User: Which surface of Rex, the redox-sensing transcriptional repressor of Thermoanaerobacter sp., is this nanobody to cover?

Target: MSKKTIVSMAVIRRLPRYHRYLEELLKNDVKRISSRELSEKMGVTASQIRQDLNNFGGFGQQGYGYNVEELYNNLTKILGLDKTYNTIIIGAGNLGQAIANYTSFEKSGFNLKGIFDINPRLFGLKIRDVEVMDIETVEDFIARNKIDIGILCIPKDNAQYTADRLVRAGIKAIWNFSPIDLKVPDDVILENVHLSDSLFTVSYRLNEEELFKKLKGETAKIDG

Starting nanobody: EVQLVESGGGVVQPGGSLRLSCAASGFIFSNTLLYWYRQAAGIERELIASILNPTATYYVDSVKGRFTISRDNSENTMYLQMNSLRAEDTGLYYCAKVDLDGDFFGSATLTGDDVWGQGTLVTVSS

A model of the two together, with the target as the first chain:
């Protein structure tokens, strides 16, 4: 289970996409954009965009579109990006290192405070000025540094046990890249990222025509 | 055959400098975590520095600011630049490697044994 949301997750998941495109528009000095133009860029209907934004109050007028800067600023506040958060990474493998080196998160207010691993050969290494530490110290570190978000990048066999440790230490949110769906208390925010899910949709789409050709053929074989 | 060969040791006065080299062969050098250890007489080997890439290094407190670890993947060689040397830096210096590639998620287990060089002696004396 995970913390229940007021707005549906489908809406919530579209908001960062809107925010990212609006940021691009601001960089290009675009002042206004219509629902239709945003719809064309984002691949969702103009009706869906209006419905999504209506969850948070109306932001545009019929026929005039949206003020780009105003909408961007409102979405920034809605997404909580006008605040900063303290994060840690669990797992200093290739994925954890990549996340640690991605400075764009820090620019968005997500401050990486530490990286944790079980391998003593990694302890003390600094990845872009952030120290890799022994996982056995993680609970005390969370308490002393008021860590908000744990980023889980470890093998599936250890993931649930580690998540339980973070929760007991007071972490309020887990961003999970480990290949398992975690179980967390109802008051903990959980976002599972399964990279393979996206790849499997690609393989489905590569084979969709052949699949339905076979299903049609099996239906057509029935004589009686 | 996997090999690590240290060189560059010698006798130097306090405050002096030495540059150690660790030449590697028999493995994919760019995909390894590399270490420098030292061993003073009668003491266990101690880790003094390690390097994964130019942005991921470690130094023990006693050498911070005086020693610099680096690697040249085109020459399959790791270096330790030692400045402001002190008598307590005297010892046998070893390079070592361990493979970390293939662990997309955090370290679970390193399946290979450490590979060690034979060491190069550094003596800091007046």
């Amino acid at each position: 289970m995970s913390k229940k949301t007021i707005v549906s997750m489908a809406v919530i998941r579209r908001l960062p996409r809107y925010h990212r495109y609006l940021e691009e528009l601001l960089k290009n000095d675009v002042k206004r954009i219509s629902s239709r133009e945003l719809s064309e860029k984002m691949g969702v209907t103009a009706s869906q965009i209006r419905q999504d934004l209506n969850n948070f109050g109306g932001f545009g007028q019929q026929g005039y579109g949206y003020n780009v800067e105003e909408l961007y600023n409102n979405l920034t506040k809605i997404l909580g990006l006008d605040k900063t958060y303290n994060t840690i990474i669990i797992g200093a493998g290739n994925l954890g290192q990549a996340i640690a080196n991605y400075t764009s998160f820090e620019k968005s207010g997500f401050n990486l405070k530490g990286i944790f691993d079980i391998n003593p050969r990694l302890f003390g290494l600094k990845i872009r000025d952030v120290e890799v530490m022994d996982i056995e110290t993680v609970e005390d570190f969370i308490a002393r540094n008021k860590i908000d978000i744990g980023i889980l990048c470890i093998p599936k066999d250890n993931a649930q046990y580690t998540a339980d440790r973070l929760v007991r230490a007071g972490i309020k949110a887990i961003w999970n890249f480990s290949p398992i769906d975690l179980k967390v208390p109802d008051d903990v925010i959980l976002e599972n990222v399964h990279l393979s899910d996206s790849l499997f949709t690609v393989s489905y789409r590569l084979n969709e025509e052949e699949l339905f050709k076979k299903l049609k053929g099996e239906t057509a074989k029935i004589d009686g | 055959e996997v090999q690590l060969v240290e060189s560059g040791g010698g006798v130097v006065q306090p405050g002096g400098s030495l540059r150690l080299s660790c030449a590697a062969s028999g493995f994919i050098f760019s995909n390894t975590l590399l270490y420098w250890y030292r061993q003073a007489a009668g003491i266990e080997r101690e880790l003094i520095a390690s390097i994964l890439n130019p942005t991921a290094t470690y130094y023990v407190d006693s050498v911070k600011g005086r020693f610099t670890i680096s690697r040249d993947n085109s020459e399959n060689t790791m270096y330790l630049q030692m400045n402001s040397l002190r008598a307590e830096d005297t010892g046998l210096y070893y390079c070592a490697k361990v493979d970390l590639d293939g662990d997309f998620f955090g370290s679970a287990t390193l399946t290979g044994d450490d590979v060690w060089g034979q060491g190069t002696l550094v003596t800091v004396s007046s």

Expert: The site is a patch of loops bordered by helices and strands. It takes in target residues Gly91 to Gln97, Asp117 to Lys126, Cys153 to Pro155 and Phe177 to Pro179, offering a mix of backbone, hydrophobic side chains and charges. Numbering runs sequentially along each chain and follows no antibody scheme. All structures and outcomes here are computed predictions, plausible but untested by experiment.

User: What does changing the binder's leucine 52 to histidine do, in CDR2?

Expert: It comes out behind in the prediction, so the starting sequence remains the parent, the best design so far. A polar ring replaces a hydrophobic side chain, but neither binder settles reliably on the target, so contacts cannot explain the loss.

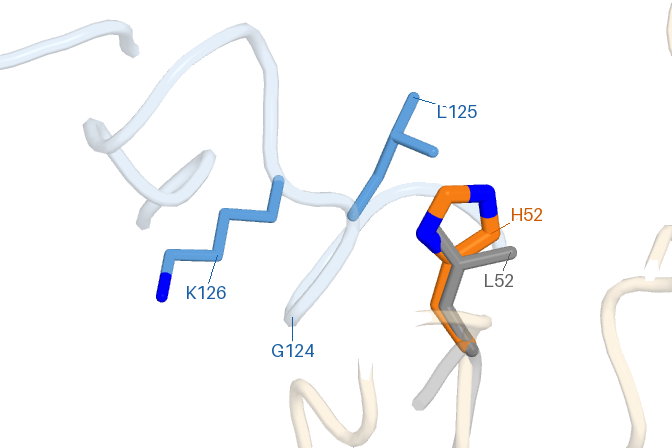
Leucine 52 to histidine, with the old binder laid onto the new pose, the old side chain gray, the new one orange, and target Gly124, Leu125 and Lys126 blue. Each close-up shows one of several predicted models, with close polar atoms joined by dashes; the text counts only contacts that most of the models share.

User: What about alanine 56 to glutamate, in the same loop?

Expert: The calculation disfavors it. The mutation adds length and negative charge, but the binder's placement is too uncertain to say which matters.

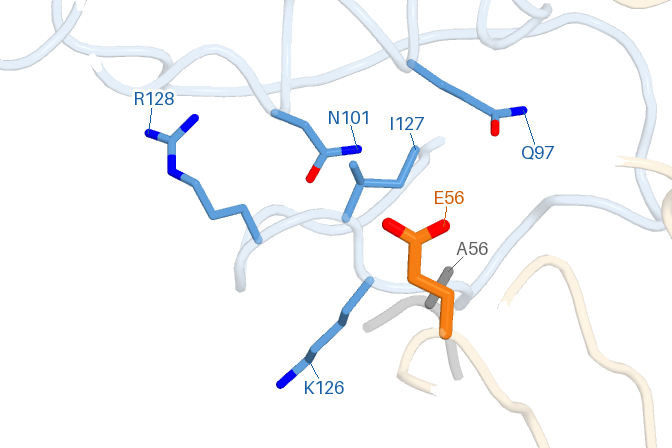
Alanine 56 to glutamate, with target Gln97, Asn101, Lys126, Ile127 and Arg128.

User: And threonine 55 to aspartate, next door?

Expert: This variant probably comes out behind the parent. It also puts an acid in CDR2, again without a dependable pose to interpret.

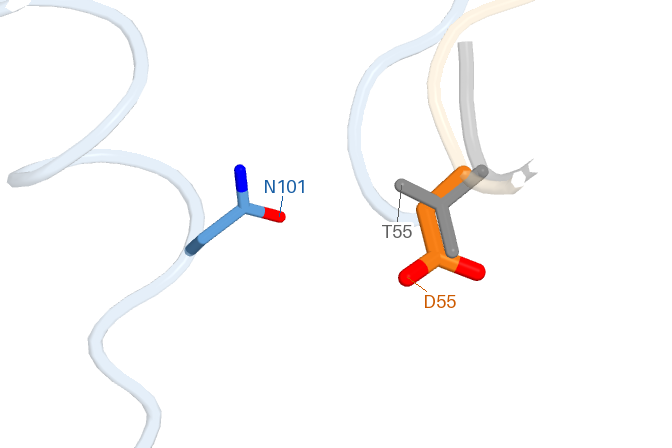
Threonine 55 to aspartate, with target Asn101.

User: Suppose leucine 52 to histidine is paired with phenylalanine 105 to tyrosine, in CDR3?

Expert: The pair is disfavored by the calculation. Both side chains become more polar, but the model still cannot place the binder with confidence, so the cause is unclear.

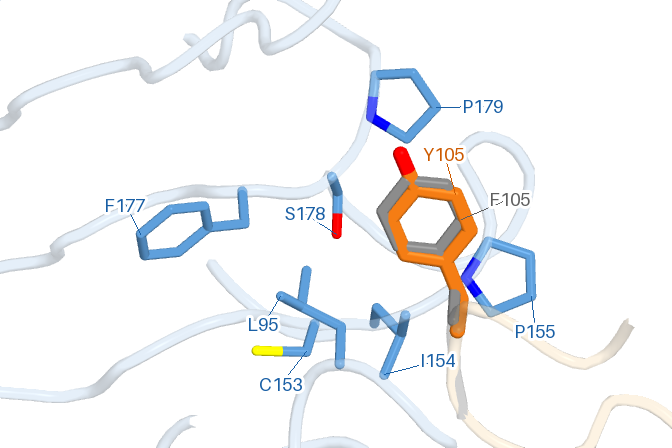
Phenylalanine 105 to tyrosine, with target Leu95, Cys153 to Pro155 and Phe177 to Pro179.

User: How does valine 98 to isoleucine fare, at the base of CDR3?

Expert: It falls behind in the prediction, leaving the starting sequence as the parent. Isoleucine is only a carbon larger, and with the pose unresolved there is no contact to blame.

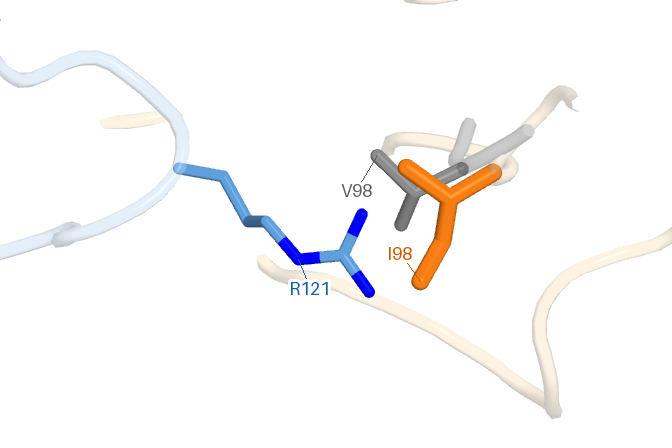
Valine 98 to isoleucine, with target Arg121.

User: What happens with alanine 56 to glycine in CDR2 and glycine 102 to phenylalanine in CDR3?

Expert: This variant comes out ahead in the prediction and becomes the parent. The binder now takes a defined position. Its Phe102 rests against target Leu122 and hydrogen-bonds through its backbone to target Asn94, while its Gly56 only grazes target Leu125, Lys126 and Ile127.

An aromatic ring can cover a leucine as glycine cannot, so Phe102 plausibly helps anchor CDR3. The mutations arrive together, however, and neither can take sole credit.

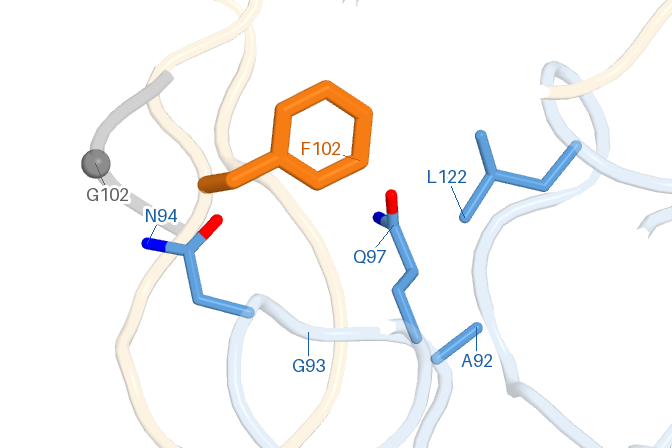
Glycine 102 to phenylalanine, with the old binder laid onto the new pose, beside target Gly93, Asn94, Gln97 and Leu122.

User: On that parent, what about leucine 52 to histidine, phenylalanine 105 to tyrosine and, also in CDR3, leucine 110 to proline?

Expert: The prediction is about level, so the parent stays. Binder His52 sits more firmly on target Leu125 than leucine does, Tyr105 keeps the ring's neighbors except target Phe177, and Pro110, like leucine, just brushes target Arg121.

Elsewhere, binder Leu100 and Phe102 gain packing, but Tyr58 leaves target Leu125 and Gly106 loses its backbone hydrogen bond to target Gly93. The gains and losses may cancel.

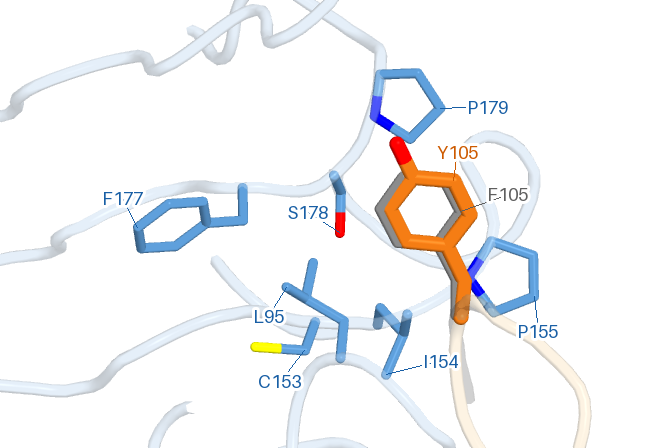
Phenylalanine 105 to tyrosine, among target Leu95, Ile154, Pro155, Phe177 and Pro179.

User: And phenylalanine 105 to tyrosine alone?

Expert: It roughly ties with the parent and is not kept. The ring still lies among target Leu95, Ile154, Pro155 and Pro179, so this hydrophobic pocket seems to tolerate a hydroxyl. Binder Tyr105 gains a backbone hydrogen bond to target Ile154, and binder Thr109 bonds to target Asn119. In exchange, binder Phe102 and Gly106 lose their backbone bonds to the target.

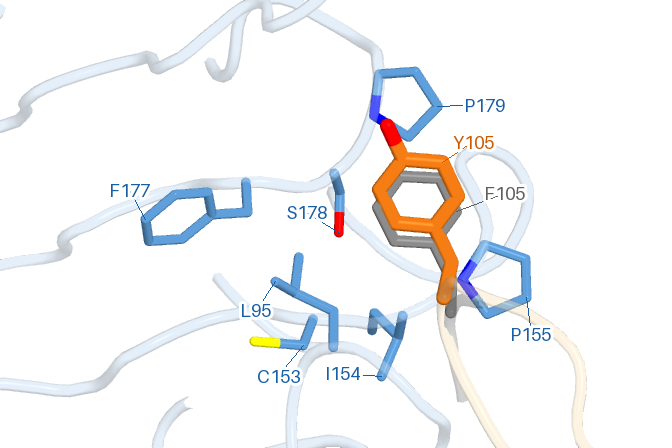
Phenylalanine 105 to tyrosine, beside target Leu95, Cys153 to Pro155 and Phe177 to Pro179.

User: What does leucine 52 to histidine do by itself on this parent?

Expert: The calculation disfavors it. Binder Leu52 lightly touches target Gln97 and Leu125, whereas with histidine the whole binder loses its reliable placement. Such faint contacts do not readily explain that.

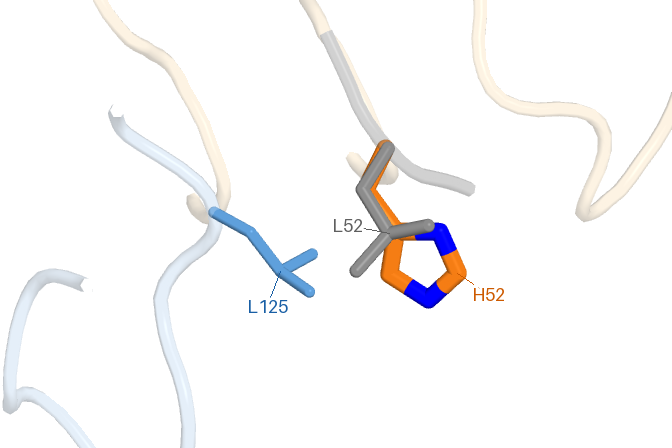
Leucine 52 to histidine, with the old binder laid onto the new pose, beside target Leu125.

User: How about threonine 55 to glycine, phenylalanine 105 to tyrosine and leucine 110 to proline?

Expert: There is little change in the prediction, and the parent stands. Binder Gly55 gives up threonine's hydrogen bond and packing with target Asn101, Tyr105 loses target Leu95 and Phe177, and Pro110 makes no lasting contact.

Binder Gly106 and Ala108 also lose backbone hydrogen bonds. New contacts may compensate, including a hydrogen bond from binder Tyr35 to the backbone of target Arg121.

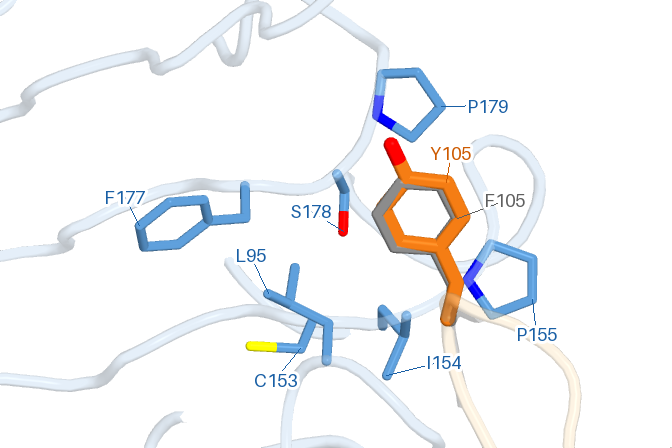
Phenylalanine 105 to tyrosine, shown with target Leu95, Cys153, Pro155, Phe177 and Pro179.

User: And aspartate 103 to glutamate with phenylalanine 105 to tyrosine, both in CDR3?

Expert: The variant comes out about even and is not carried forward. Either acid at binder position 103 bonds backbone to backbone with target Asn94, which may be why side-chain length matters little. Binder Tyr105 trades packing against target Phe177 for a hydrogen bond to its backbone. Other packing shifts around, with binder Leu33, Leu52 and Pro54 gaining while Tyr58 and Val98 lose.

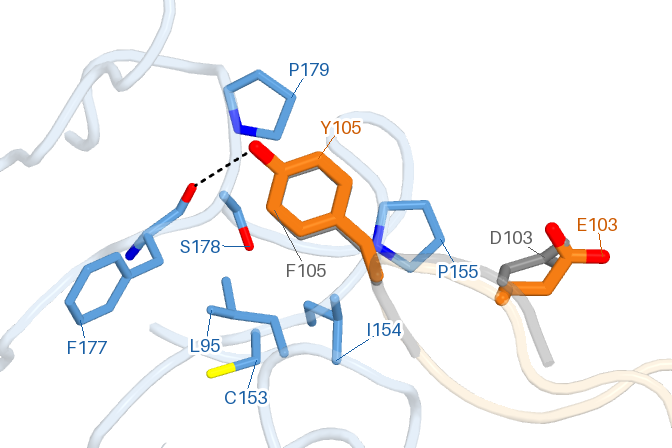
Phenylalanine 105 to tyrosine and aspartate 103 to glutamate, with target Leu95, Cys153 to Pro155 and Phe177 to Pro179.

User: What about leucine 33 to alanine in CDR1, with aspartate 101 to asparagine and phenylalanine 105 to tyrosine in CDR3?

Expert: This combination is favored by the calculation, and all three mutations pass into the new parent. Binder Ala33 drops leucine's faint contacts with target Arg121 and Leu125, and binder position 101 has no steady partner before or after. Tyr105 stays in its pocket, though without target Cys153 and Phe177.

The gains lie elsewhere. Binder Tyr35 hydrogen-bonds to the backbone of target Arg121, framework Tyr37 bonds to the same arginine, and framework Leu47 meets target Pro120. Meanwhile, binder Tyr58 loses target Gly124 and Leu125, and binder Ser107 loses its bond to target Asp117. A smaller residue 33 may let this face of the nanobody settle closer, but removing the binder's charge at 101 could also matter.

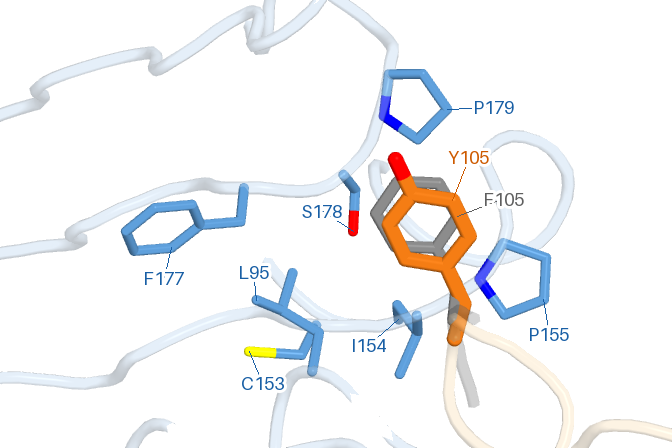
Phenylalanine 105 to tyrosine, with target Leu95, Ile154, Pro155, Ser178 and Pro179.

User: What does leucine 52 to histidine do in this setting?

Expert: Here it comes out ahead in the prediction and joins the parent. Binder His52 keeps leucine's packing against target Gly124 and Leu125, adds target Leu122, and hydrogen-bonds to the backbone of target Phe123. Binder Tyr105 also bonds to the backbone of target Phe177, and binder Ser107 regains target Asp117.

Histidine can both pack and hydrogen-bond, but the bond needs a precise distance and angle. Since earlier variants carrying it lose or tie, the likely inference is that this parent positions it suitably and the earlier ones do not.

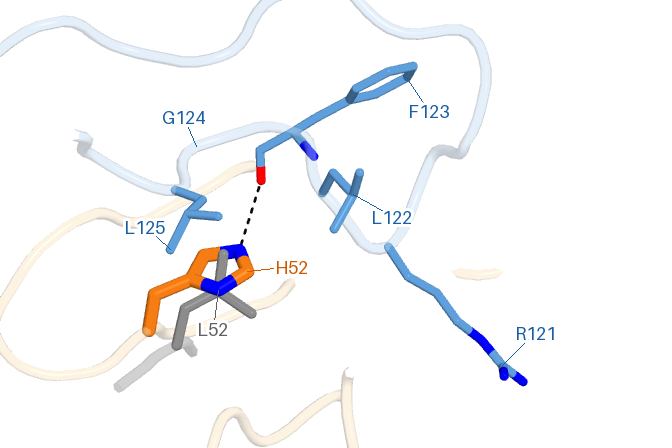
Leucine 52 to histidine, with target Arg121 to Leu125.

User: And proline 54 to alanine, in CDR2?

Expert: That mutation is disfavored, so the proline stays. Neither residue holds a contact with the target, yet binder Leu47 loses target Pro120, His52 loses target Gly124, and Tyr105 loses its bond to target Phe177. Some contacts appear, including binder Thr55 against target Lys126. Proline restricts the backbone, so it may help indirectly by shaping CDR2.

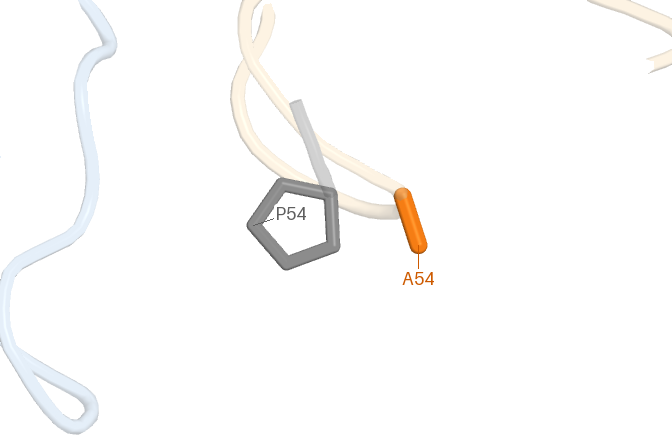
Proline 54 to alanine, with no target residue near enough to draw.

User: What if proline 54 to alanine comes with aspartate 103 to glutamate and leucine 110 to proline?

Expert: The calculation puts it about level with the parent, which is retained. Binder Ala54 stays off the target, Glu103 keeps the backbone bond to target Asn94, and Pro110 only skims target Arg121, where leucine packs.

Binder Leu100 moves from target Leu122 to Arg121 and binder Ser107 bonds to target Asn119, while Phe102 loses target Gln97 and Phe104 loses its backbone bond to target Asn94. These contacts do not explain why Ala54 is tolerated here.

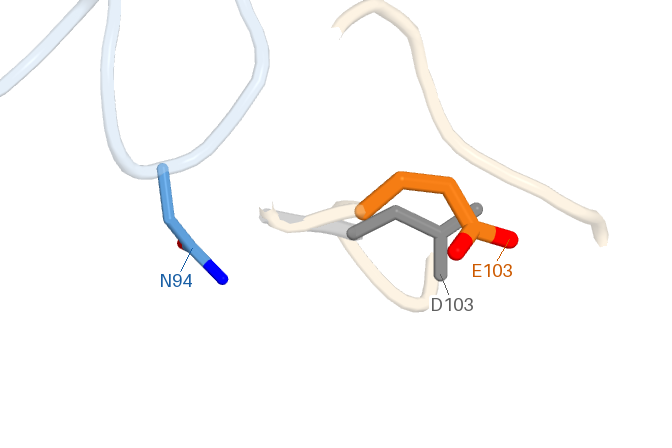
Aspartate 103 to glutamate, with target Asn94.

User: Which design is best overall?

Expert: The best is the current parent: EVQLVESGGGVVQPGGSLRLSCAASGFIFSNTALYWYRQAAGIERELIASIHNPTGTYYVDSVKGRFTISRDNSENTMYLQMNSLRAEDTGLYYCAKVDLNFDFYGSATLTGDDVWGQGTLVTVSS

It carries leucine 33 to alanine, leucine 52 to histidine, alanine 56 to glycine, aspartate 101 to asparagine, glycine 102 to phenylalanine and phenylalanine 105 to tyrosine. It comes out far ahead of the start in the prediction, with moderate confidence in the modelled interface.

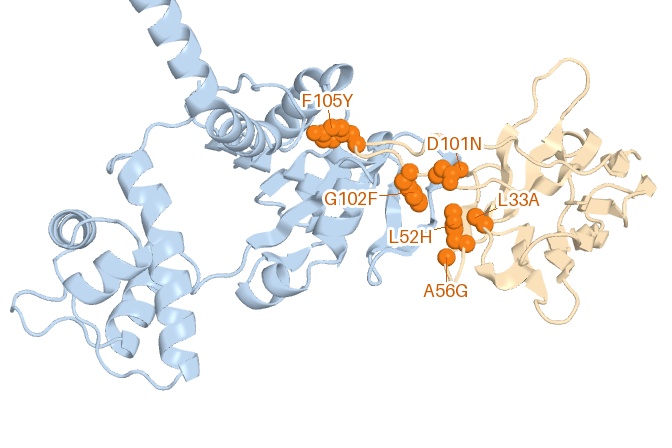
The whole final complex, with the target pale blue, the binder pale orange and the side chains that differ from the start as orange spheres.

User: So what does this target want from a binder?

Expert: The predictions favor a CDR3 that combines aromatic packing with backbone pairing. Binder Phe102 covers target Leu122, Phe104 lies against target Leu95 and Leu195, and either phenylalanine or tyrosine at 105 fills the pocket by target Pro155 and Pro179. The backbone of binder residues 103, 104 and 106 bonds to target Gly93 to Leu95 and Cys153.

Target Arg121 is the other focus, with hydrogen bonds from binder Tyr35 and Tyr37, hydrophobic packing from Val98 and Leu110, and a salt bridge from Asp114. On the binder, small residues at 33 and 56 and a neutral one at 101 are favored as parts of combinations, and histidine at 52 is favored where it reaches the backbone of target Phe123.

The calculation argues against replacing binder Pro54 with alanine alone. It also disfavors glutamate at 56, isoleucine at 98 and probably aspartate at 55, though those results come only from a binder with no settled pose.